# Reshaping a minibinder against a carboxymuconolactone decarboxylase-like protein

The target was a carboxymuconolactone decarboxylase-like domain-containing protein from Friedmanniomyces endolithicus, possibly represented here by a single domain. Its binding site was mostly helical, mixing nonpolar side chains with polar groups.

Target sequence: MLVGLGEATQGVLPLDAREVVSLVCAAHFGSVYATQAHTEIAMKLKLLSHAQCQSITAGEKAEGMSEVGNLAYETAYFLLNVRGPLSQELWDQCLRAFGKEGTVGLVHYVALCTWTSIALNAAM

The starting minibinder had 66 residues: SKKEIKKKKKEAKKIIREAMENGEDVSEDEAIGAFQQLLLLILLDGDDPDDKEDLELAKKAAVQFI

Modelled complex:
């Protein structure tokens, strides 16, 4: 079920938004390996600058990101750090920026990165 | 049983390696599922001498599939 959702929504989520989420999650869970790997990926694909990756890794919102990059950051940060439901304002912004399938994909990707980070931290 | 867990680890690793070598033969959902299964099996059998090697494969799979 979760695996099927990942495949169904992956094509509608911009790649820079994916890398922002990966880095937010890696910073949140203290994954040095994921931080290094996704920094390299984001830079090689020209999705984020080194400075932007460093900001996200330090737990800060990077400057100069695209609108979808900023929103991916805010949404991932909220889901990881704020207790309770995602704010209606962020949900509505995500719907406008990503559409319904993209918004579900973003939420799913945050959950997938979280699952992965927790499981890897437990196995190490 | 530990014997069954090792068999399931071998099956999951086969799928992971195939996805890494020939991505078109394995769907992304299959690759992610095998990765997740490998991690859970590592946790289930924490005294397996192969766990360090299996964990390194899982870390590479996470970067590639996630």
């Amino acid at each position: 079920m979760l695996v099927g959702l990942g495949e169904a929504t992956q094509g509608v989520l911009p790649l820079d938004a994916r890398e922002v989420v990966s880095l937010v999650c890696a910073a949140h869970f203290g994954s040095v390996y994921a931080t290094q790997a996704h920094t390299e990926i984001a830079m090689k694909l020209k999705l984020l600058s080194h400075a932007q990756c460093q900001s996200i890794t330090a737990g800060e919102k990077a400057e100069g990101m695209s609108e979808v990059g900023n929103l991916a950051y805010e949404t991932a940060y909220f889901l990881l750090n704020v207790r309770g439901p995602l704010s209606q304002e962020l949900w509505d912004q995500c719907l406008r920026a990503f559409g319904k399938e993209g918004t579900v994909g973003l939420v799913h990707y945050v959950a997938l990165c979280t699952w992965t980070s927790i499981a890897l931290n437990a196995a190490m | 049983s530990k014997k069954e867990i090792k068999k399931k680890k071998k099956e999951a690793k086969k799928i992971i390696r195939e996805a890494m070598e020939n991505g078109e033969d394995v769907s992304e959902d299959e690759a992610i599922g095998a990765f997740q299964q490998l991690l859970l099996l590592i946790l289930l059998d924490g005294d397996d001498p192969d766990d360090k090697e299996d964990l390194e494969l899982a870390k590479k799979a996470a970067v590639q599939f996630i």

Every structure and binding effect described here was computed, not measured.

The binder began with its second helix, third helix and final residue against the site. A script chose the swaps, and each variant was built on and compared with the incumbent, the best design up to that point. Swapped residues always belong to the binder, and the partners they touch belong to the target.

## Gln36 to Met, Ala62 to Gln and Ile66 to Leu

Gln36 lay against the target's Trp115, and Ala62 grazed Thr116 and Leu120. Ile66 touched Leu112, its backbone hydrogen-bonding to Arg18 and Tyr109. The variant carrying all three swaps was predicted to outperform the start and became the incumbent.

Gln62 formed hydrogen bonds to Thr116 and Ser117, Met36 added contact with Leu112, and Leu66 extended to Tyr109 and Thr116. Polar pairing and fuller packing may both have helped, but no swap was isolated.

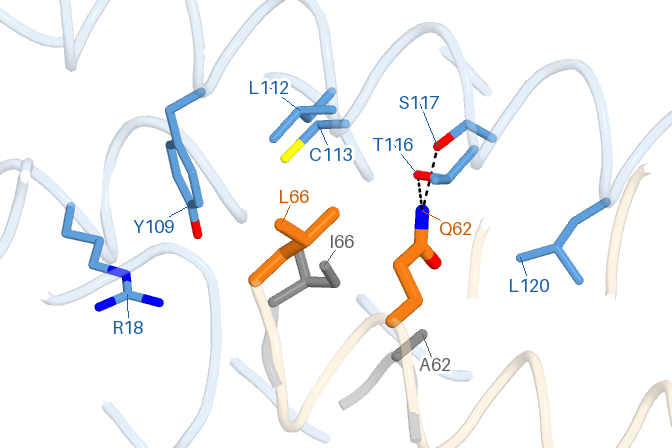
Ile66 to Leu and Ala62 to Gln, old side chains gray and new ones orange, with target residues including Tyr109, Thr116 and Ser117 in blue. Dashes in these pictures mark polar contacts in a single prediction; the text follows the consensus of the predictions, so the two can differ.

## Ala19 to Val and Val63 to Pro

Ala19, in the first helix, had no stable target contact, while Val63, in the third, touched Tyr33, Ala34 and Ala37. Following these swaps, the target was expected to be bound less well than by the incumbent.

Val19 stayed out of contact, and Pro63 traded Ala34 for His38. Proline lacks the backbone hydrogen that helices rely on, so it may have distorted this one.

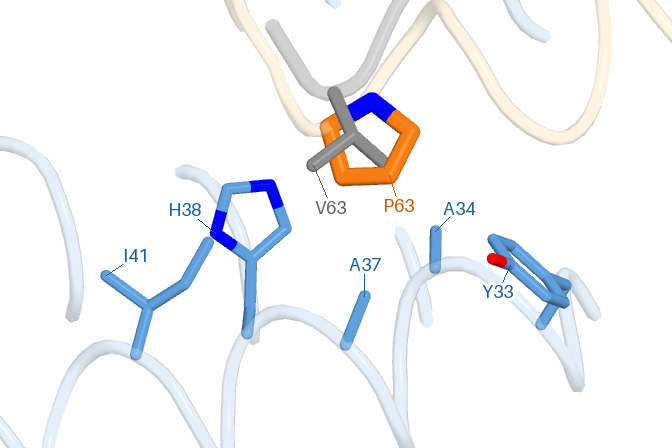
Val63 to Pro beside the target's Tyr33, Ala37 and His38.

## Glu28 to Gly and Leu40 to Ile

In the second helix, Glu28 sat against the target's similarly charged Glu7, and Leu40 touched Trp115. In the predictions, these swaps appeared to boost binding, and both were kept.

Gly28 only brushed Gly6 and Gln10, Ile40 retained Trp115, and the binder's Asp29 gained a hydrogen bond to the backbone of Leu5. Relief of charge repulsion was a plausible cause, though Ile40 may have contributed.

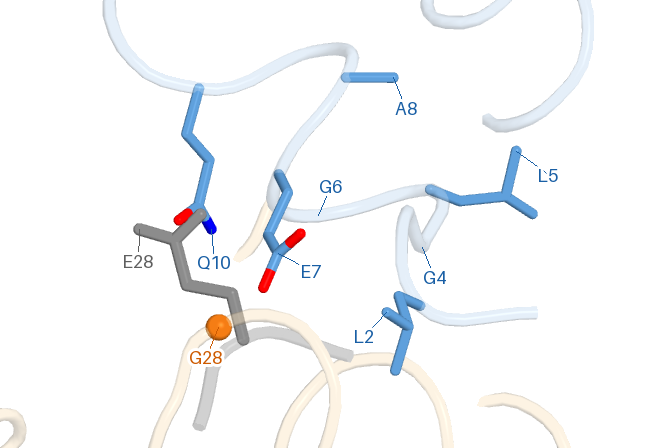
Glu28 to Gly near the target's Gly6, Glu7 and Gln10.

## Leu39 to Ile

Leu39, in the second helix, nestled among the target's Trp115, Thr116, Ala119 and Leu120. In silico, isoleucine lowered affinity sharply.

Ile39 held only Ala119 and Leu120, and the binder's Ile40 lost Trp115. Isoleucine matches leucine in size but branches nearer the backbone, suggesting that shape mattered here.

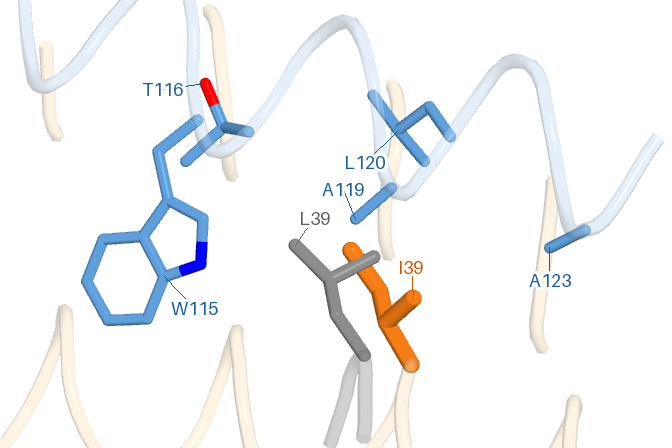
Leu39 to Ile among the target's Trp115, Thr116, Ala119 and Leu120.

## Gly28 to Glu and Leu39 to Phe

Gly28 skimmed the target's Gly6 and Gln10, while Leu39 occupied the patch from Trp115 to Leu120. The binder carrying both swaps was predicted to fall far short of the incumbent.

No reliable bound arrangement emerged, so contacts could not explain the loss. Renewed repulsion from the target's Glu7 and crowding by the ring were both possibilities.

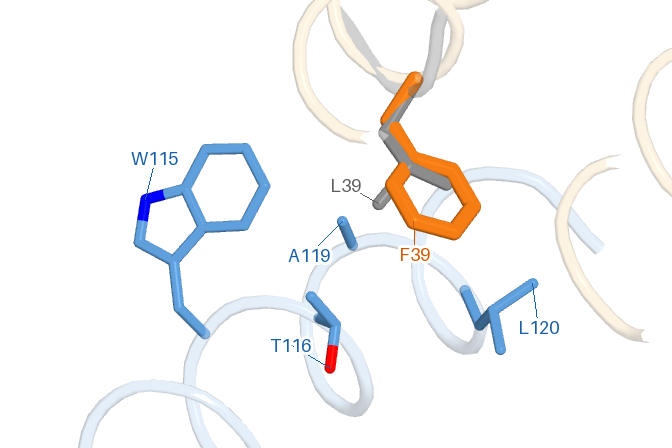
Leu39 to Phe with the target's Trp115, Thr116, Ala119 and Leu120.

## Leu66 to Glu

The terminal Leu66 rested on the target's Tyr109, Leu112, Cys113 and Thr116. Following the swap, modelled binding was far weaker than the incumbent's.

Glu66 hydrogen-bonded to Thr116 but lost Leu112 and the backbone bond to Tyr109. The new bond probably could not repay the cost of placing a charge on a largely nonpolar surface.

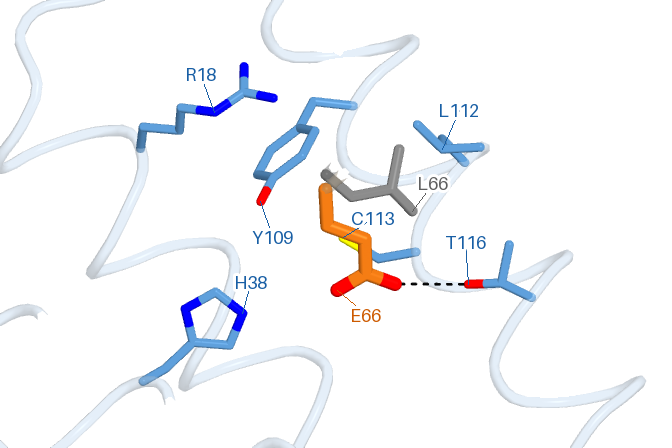
Leu66 to Glu near the target's Tyr109, Leu112 and Thr116.

## Met36 to Val and Gln62 to Asp

Met36 touched the target's Trp115, and Gln62, in the third helix, hydrogen-bonded to Thr116 and Ser117. As computed, the swaps appeared to compromise binding severely.

Val36 kept Trp115, but Asp62 lost Ser117, and the binder's Lys60 and Val63 shed contacts. Shorter, charged aspartate may have been a poor substitute for glutamine, although its effect was not separated from valine's.

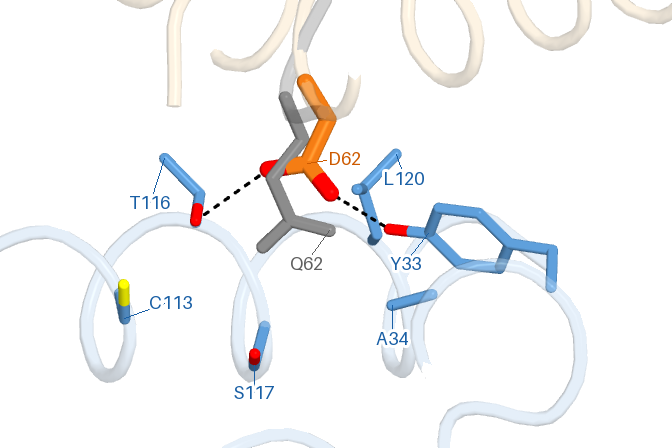
Gln62 to Asp beside the target's Thr116, Ser117 and Leu120.

## Asp29 to Tyr

Asp29, early in the second helix, touched the target's Gly4 and hydrogen-bonded to the backbone of Leu5, Gly6 and Glu7. In silico, tyrosine lowered affinity.

Tyr29 found no lasting contact, and the binder's Ile32 lost Leu112. Aspartate likely capped the exposed backbone amides at the start of a target helix, a role that suits a bulky ring poorly.

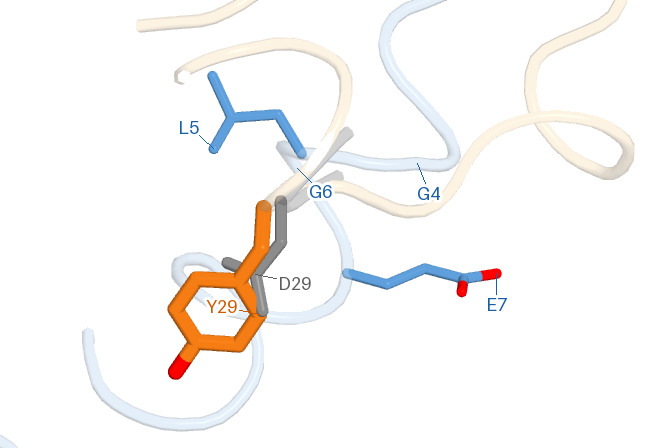
Asp29 to Tyr by the target's Gly4, Leu5, Gly6 and Glu7.

## Gln62 to His

Gln62 bridged the target's Thr116 and Ser117 while leaning on Leu120. The histidine variant was predicted to underperform the incumbent by a wide margin.

His62 kept the Thr116 bond and reached Tyr33 but lost Ser117, while the binder's Lys60 and Val63 again gave up contacts. The rigid ring probably could not reproduce glutamine's bonding geometry.

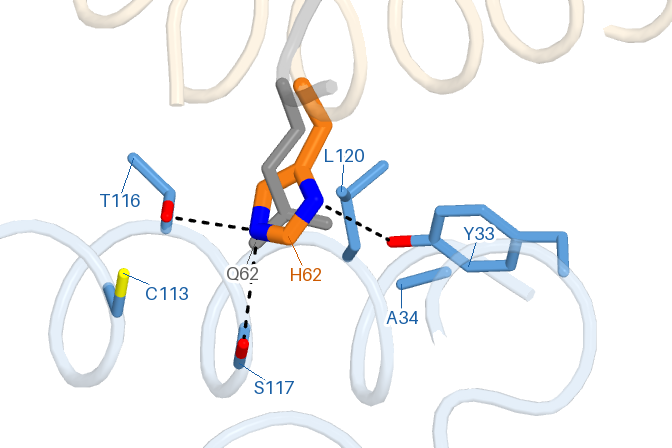
Gln62 to His near the target's Tyr33, Thr116 and Ser117.

## Met36 to Val, Leu39 to Ile and Lys60 to Val

Met36 touched the target's Trp115, Leu39 spanned Trp115 to Leu120, and Lys60 touched Tyr33. Following these swaps, the target was expected to be bound much more weakly.

Both valines kept their predecessors' partners, but Ile39 again lost Trp115 and Thr116. That swap had been costly alone, so it could account for much of the decline.

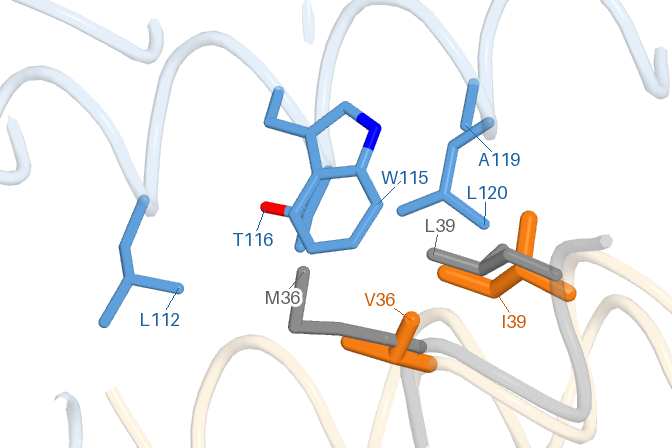
Leu39 to Ile and Met36 to Val around the target's Trp115 and Thr116.

## Leu55 to Val

Leu55, in the third helix, met Ala123 and Met124 at the end of the target chain. In the calculations, valine appeared to improve binding, and this variant became the incumbent.

Val55 retained only Ala123, so the contacts did not explain the gain.

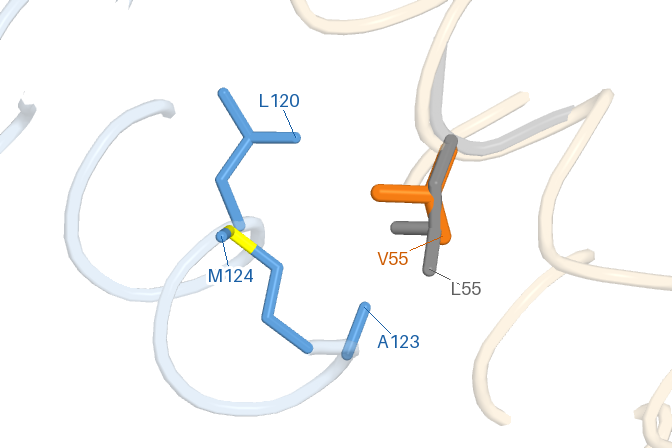
Leu55 to Val beside the target's Leu120, Ala123 and Met124.

## Gln62 to Lys

In the new incumbent, Gln62 still bonded to the target's Thr116 and Ser117. The binder carrying lysine was predicted to perform far worse.

Lys62 touched Thr116 without either hydrogen bond. Glutamine's amide can both donate and accept such bonds, whereas lysine's charged tip only donates, which may have left it mismatched.

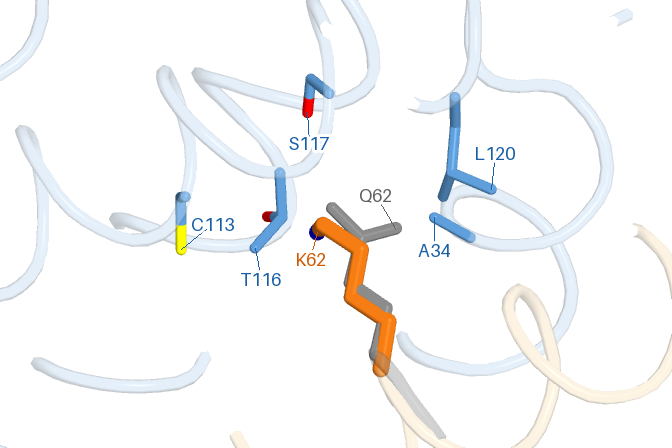
Gln62 to Lys facing the target's Thr116, Ser117 and Leu120.

## Phe65 to Ile

Phe65, at the end of the third helix, scarcely reached the target's Gln10 and Arg18. Following the swap, the target was predicted to be bound better, and Ile65 was carried forward.

Its backbone hydrogen-bonded to Gln10, and the binder's Ile32 gained Leu5, although Leu66 lost Tyr109. The smaller side chain may have let this end of the binder settle more favorably.

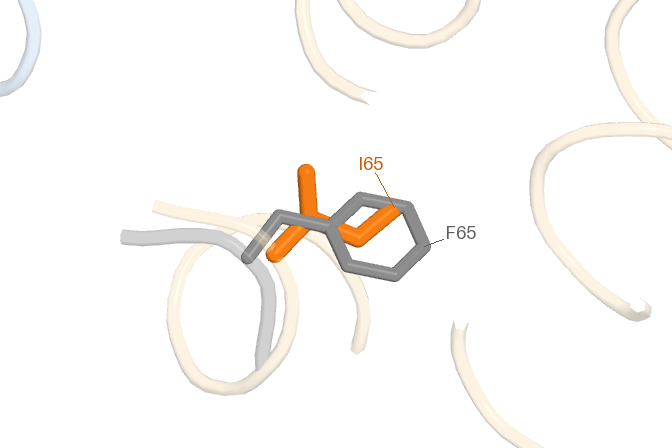
Phe65 to Ile, with no target residue near enough to be drawn.

## Asp29 to Asn, Ile32 to Val and Leu39 to Phe

Asp29 bonded to the target's backbone at Gly6 and Glu7, Ile32 touched Leu5 and Leu112, and Leu39 spanned Trp115 to Leu120. As modelled, the swaps appeared to weaken binding greatly.

Asn29 kept the backbone bonds and added one to Glu7, and Phe39 kept leucine's partners. Val32, however, left both leucines for Gly6. Lost nonpolar packing or a strained fit of the ring may have outweighed the new bond.

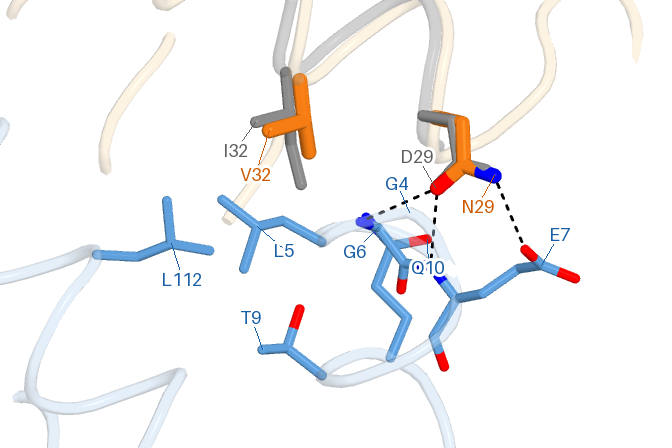
Asp29 to Asn and Ile32 to Val near the target's Leu5, Gly6, Glu7 and Leu112.

## Lys59 to Phe

Lys59, in the third helix, lay along the target's Tyr33 and Met124. In silico, phenylalanine reduced affinity steeply.

Phe59 kept both partners and added Leu120. The contacts left the loss unexplained, a reminder that touching more need not mean fitting better.

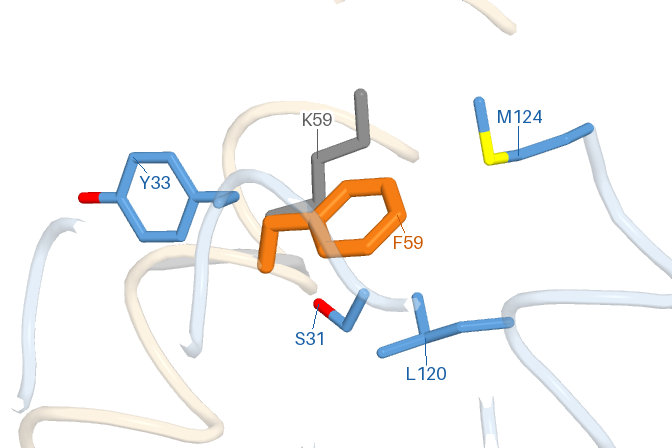
Lys59 to Phe among the target's Tyr33, Leu120 and Met124.

## Gln62 to Thr

Gln62 reached across to the target's Thr116, Ser117 and Leu120. The threonine variant trailed far behind the incumbent in predicted binding.

Thr62 made only glancing contact with Thr116 and Leu120 and lost the hydrogen bonds. It was polar but probably too short.

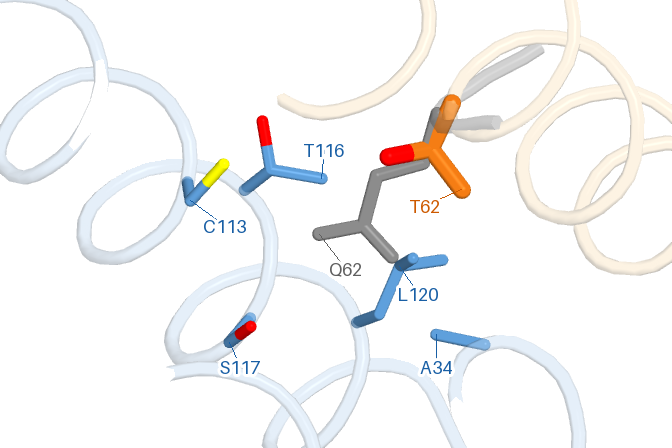
Gln62 to Thr opposite the target's Thr116, Ser117 and Leu120.

## Leu66 to Phe

Leu66 now touched the target's Leu112 and Cys113, with a backbone bond to Arg18. Following the swap, binding was expected to be much poorer.

Phe66 traded Cys113 for Thr116 and regained the backbone bond to Tyr109, but the binder's Leu39 and Ile40 both lost Trp115. The larger ring may have shifted the second helix off its seat.

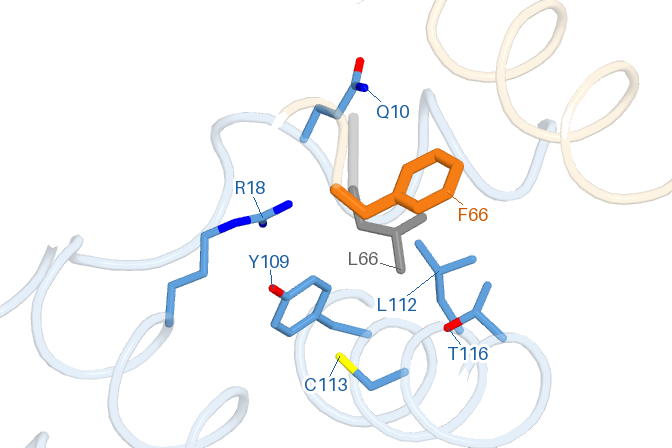
Leu66 to Phe near the target's Arg18, Tyr109, Leu112 and Thr116.

## Ile42 to Met

Ile42, in the second helix, just brushed the target's Ala123. In the predictions, methionine appeared roughly neutral, and the incumbent stayed.

Met42 was similarly peripheral, which likely explained the lack of effect, although the binder's Val55 lost Ala123.

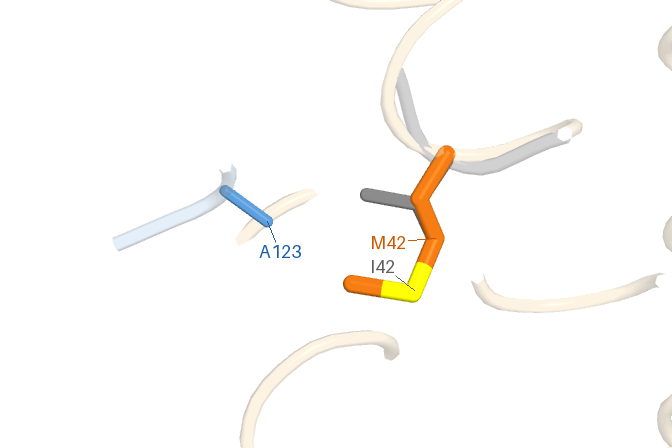
Ile42 to Met beside the target's Ala123.

## Met36 to Leu, Leu39 to Ala and Ile42 to Leu

Met36 touched the target's Trp115, Leu39 spanned Trp115 to Leu120, and Ile42 grazed Ala123. In silico, the three swaps lowered affinity substantially.

Leu36 added Leu112 and Leu42 settled on Ala123, but Ala39 hardly reached even Ala119. Those gains probably could not offset a gap at the center of the interface.

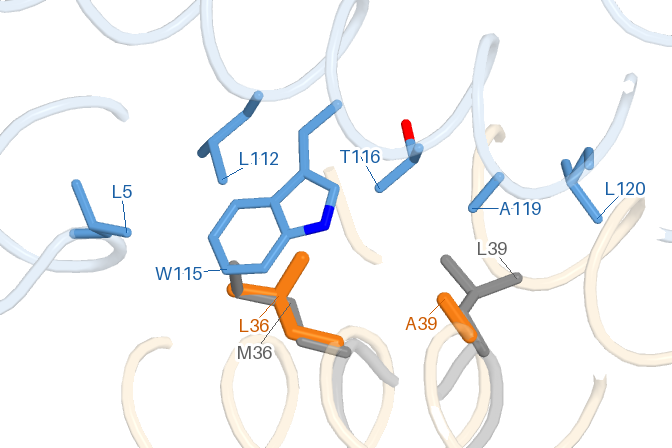
Met36 to Leu and Leu39 to Ala near the target's Leu112, Trp115 and Ala119.

## The final design

The best design was the incumbent established by Phe65 to Ile. It also carried Glu28 to Gly, Gln36 to Met, Leu40 to Ile, Leu55 to Val, Ala62 to Gln and Ile66 to Leu. It was predicted to bind far better than the start, with a confidently modelled interface.

Final sequence: SKKEIKKKKKEAKKIIREAMENGEDVSGDEAIGAFMQLLILILLDGDDPDDKEDVELAKKAQVQIL

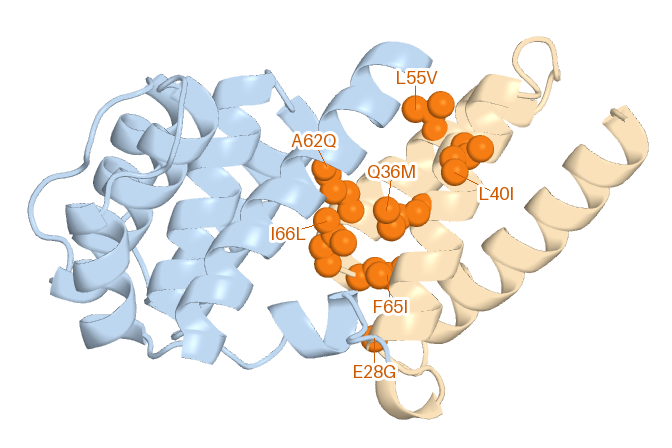
The final complex, with the target pale blue, the binder pale orange and side chains that differ from the start as orange spheres.

## What this target wants from a binder

The predictions favored a closely fitted nonpolar face along the target's Leu112 to Ala123 helix, held by specific hydrogen bonds. At binder position 39 they favored leucine against Trp115, Thr116, Ala119 and Leu120, where even isoleucine fared far worse. At position 62 they favored glutamine, a long, neutral side chain that bonded to Thr116 and Ser117. Every replacement tried lost the Ser117 bond.

Toward one end of the site, the predictions preferred the binder's Asp29 against the target's backbone, and its Leu66 over a charged or aromatic residue. The binder's Ile32, Phe35, Met36, Ile40, Leu43 and Val63 supplied further nonpolar packing, though none was tested alone. Smaller aliphatic residues were favored at positions 55 and 65, and position 42 tolerated methionine.

The predictions argued against aromatic rings at binder positions 29 and 59 and, less certainly because those swaps came with others, against glutamate at 28 and proline at 63. Overall, they favored preserving the fit of Leu39 and Gln62 over adding contacts elsewhere.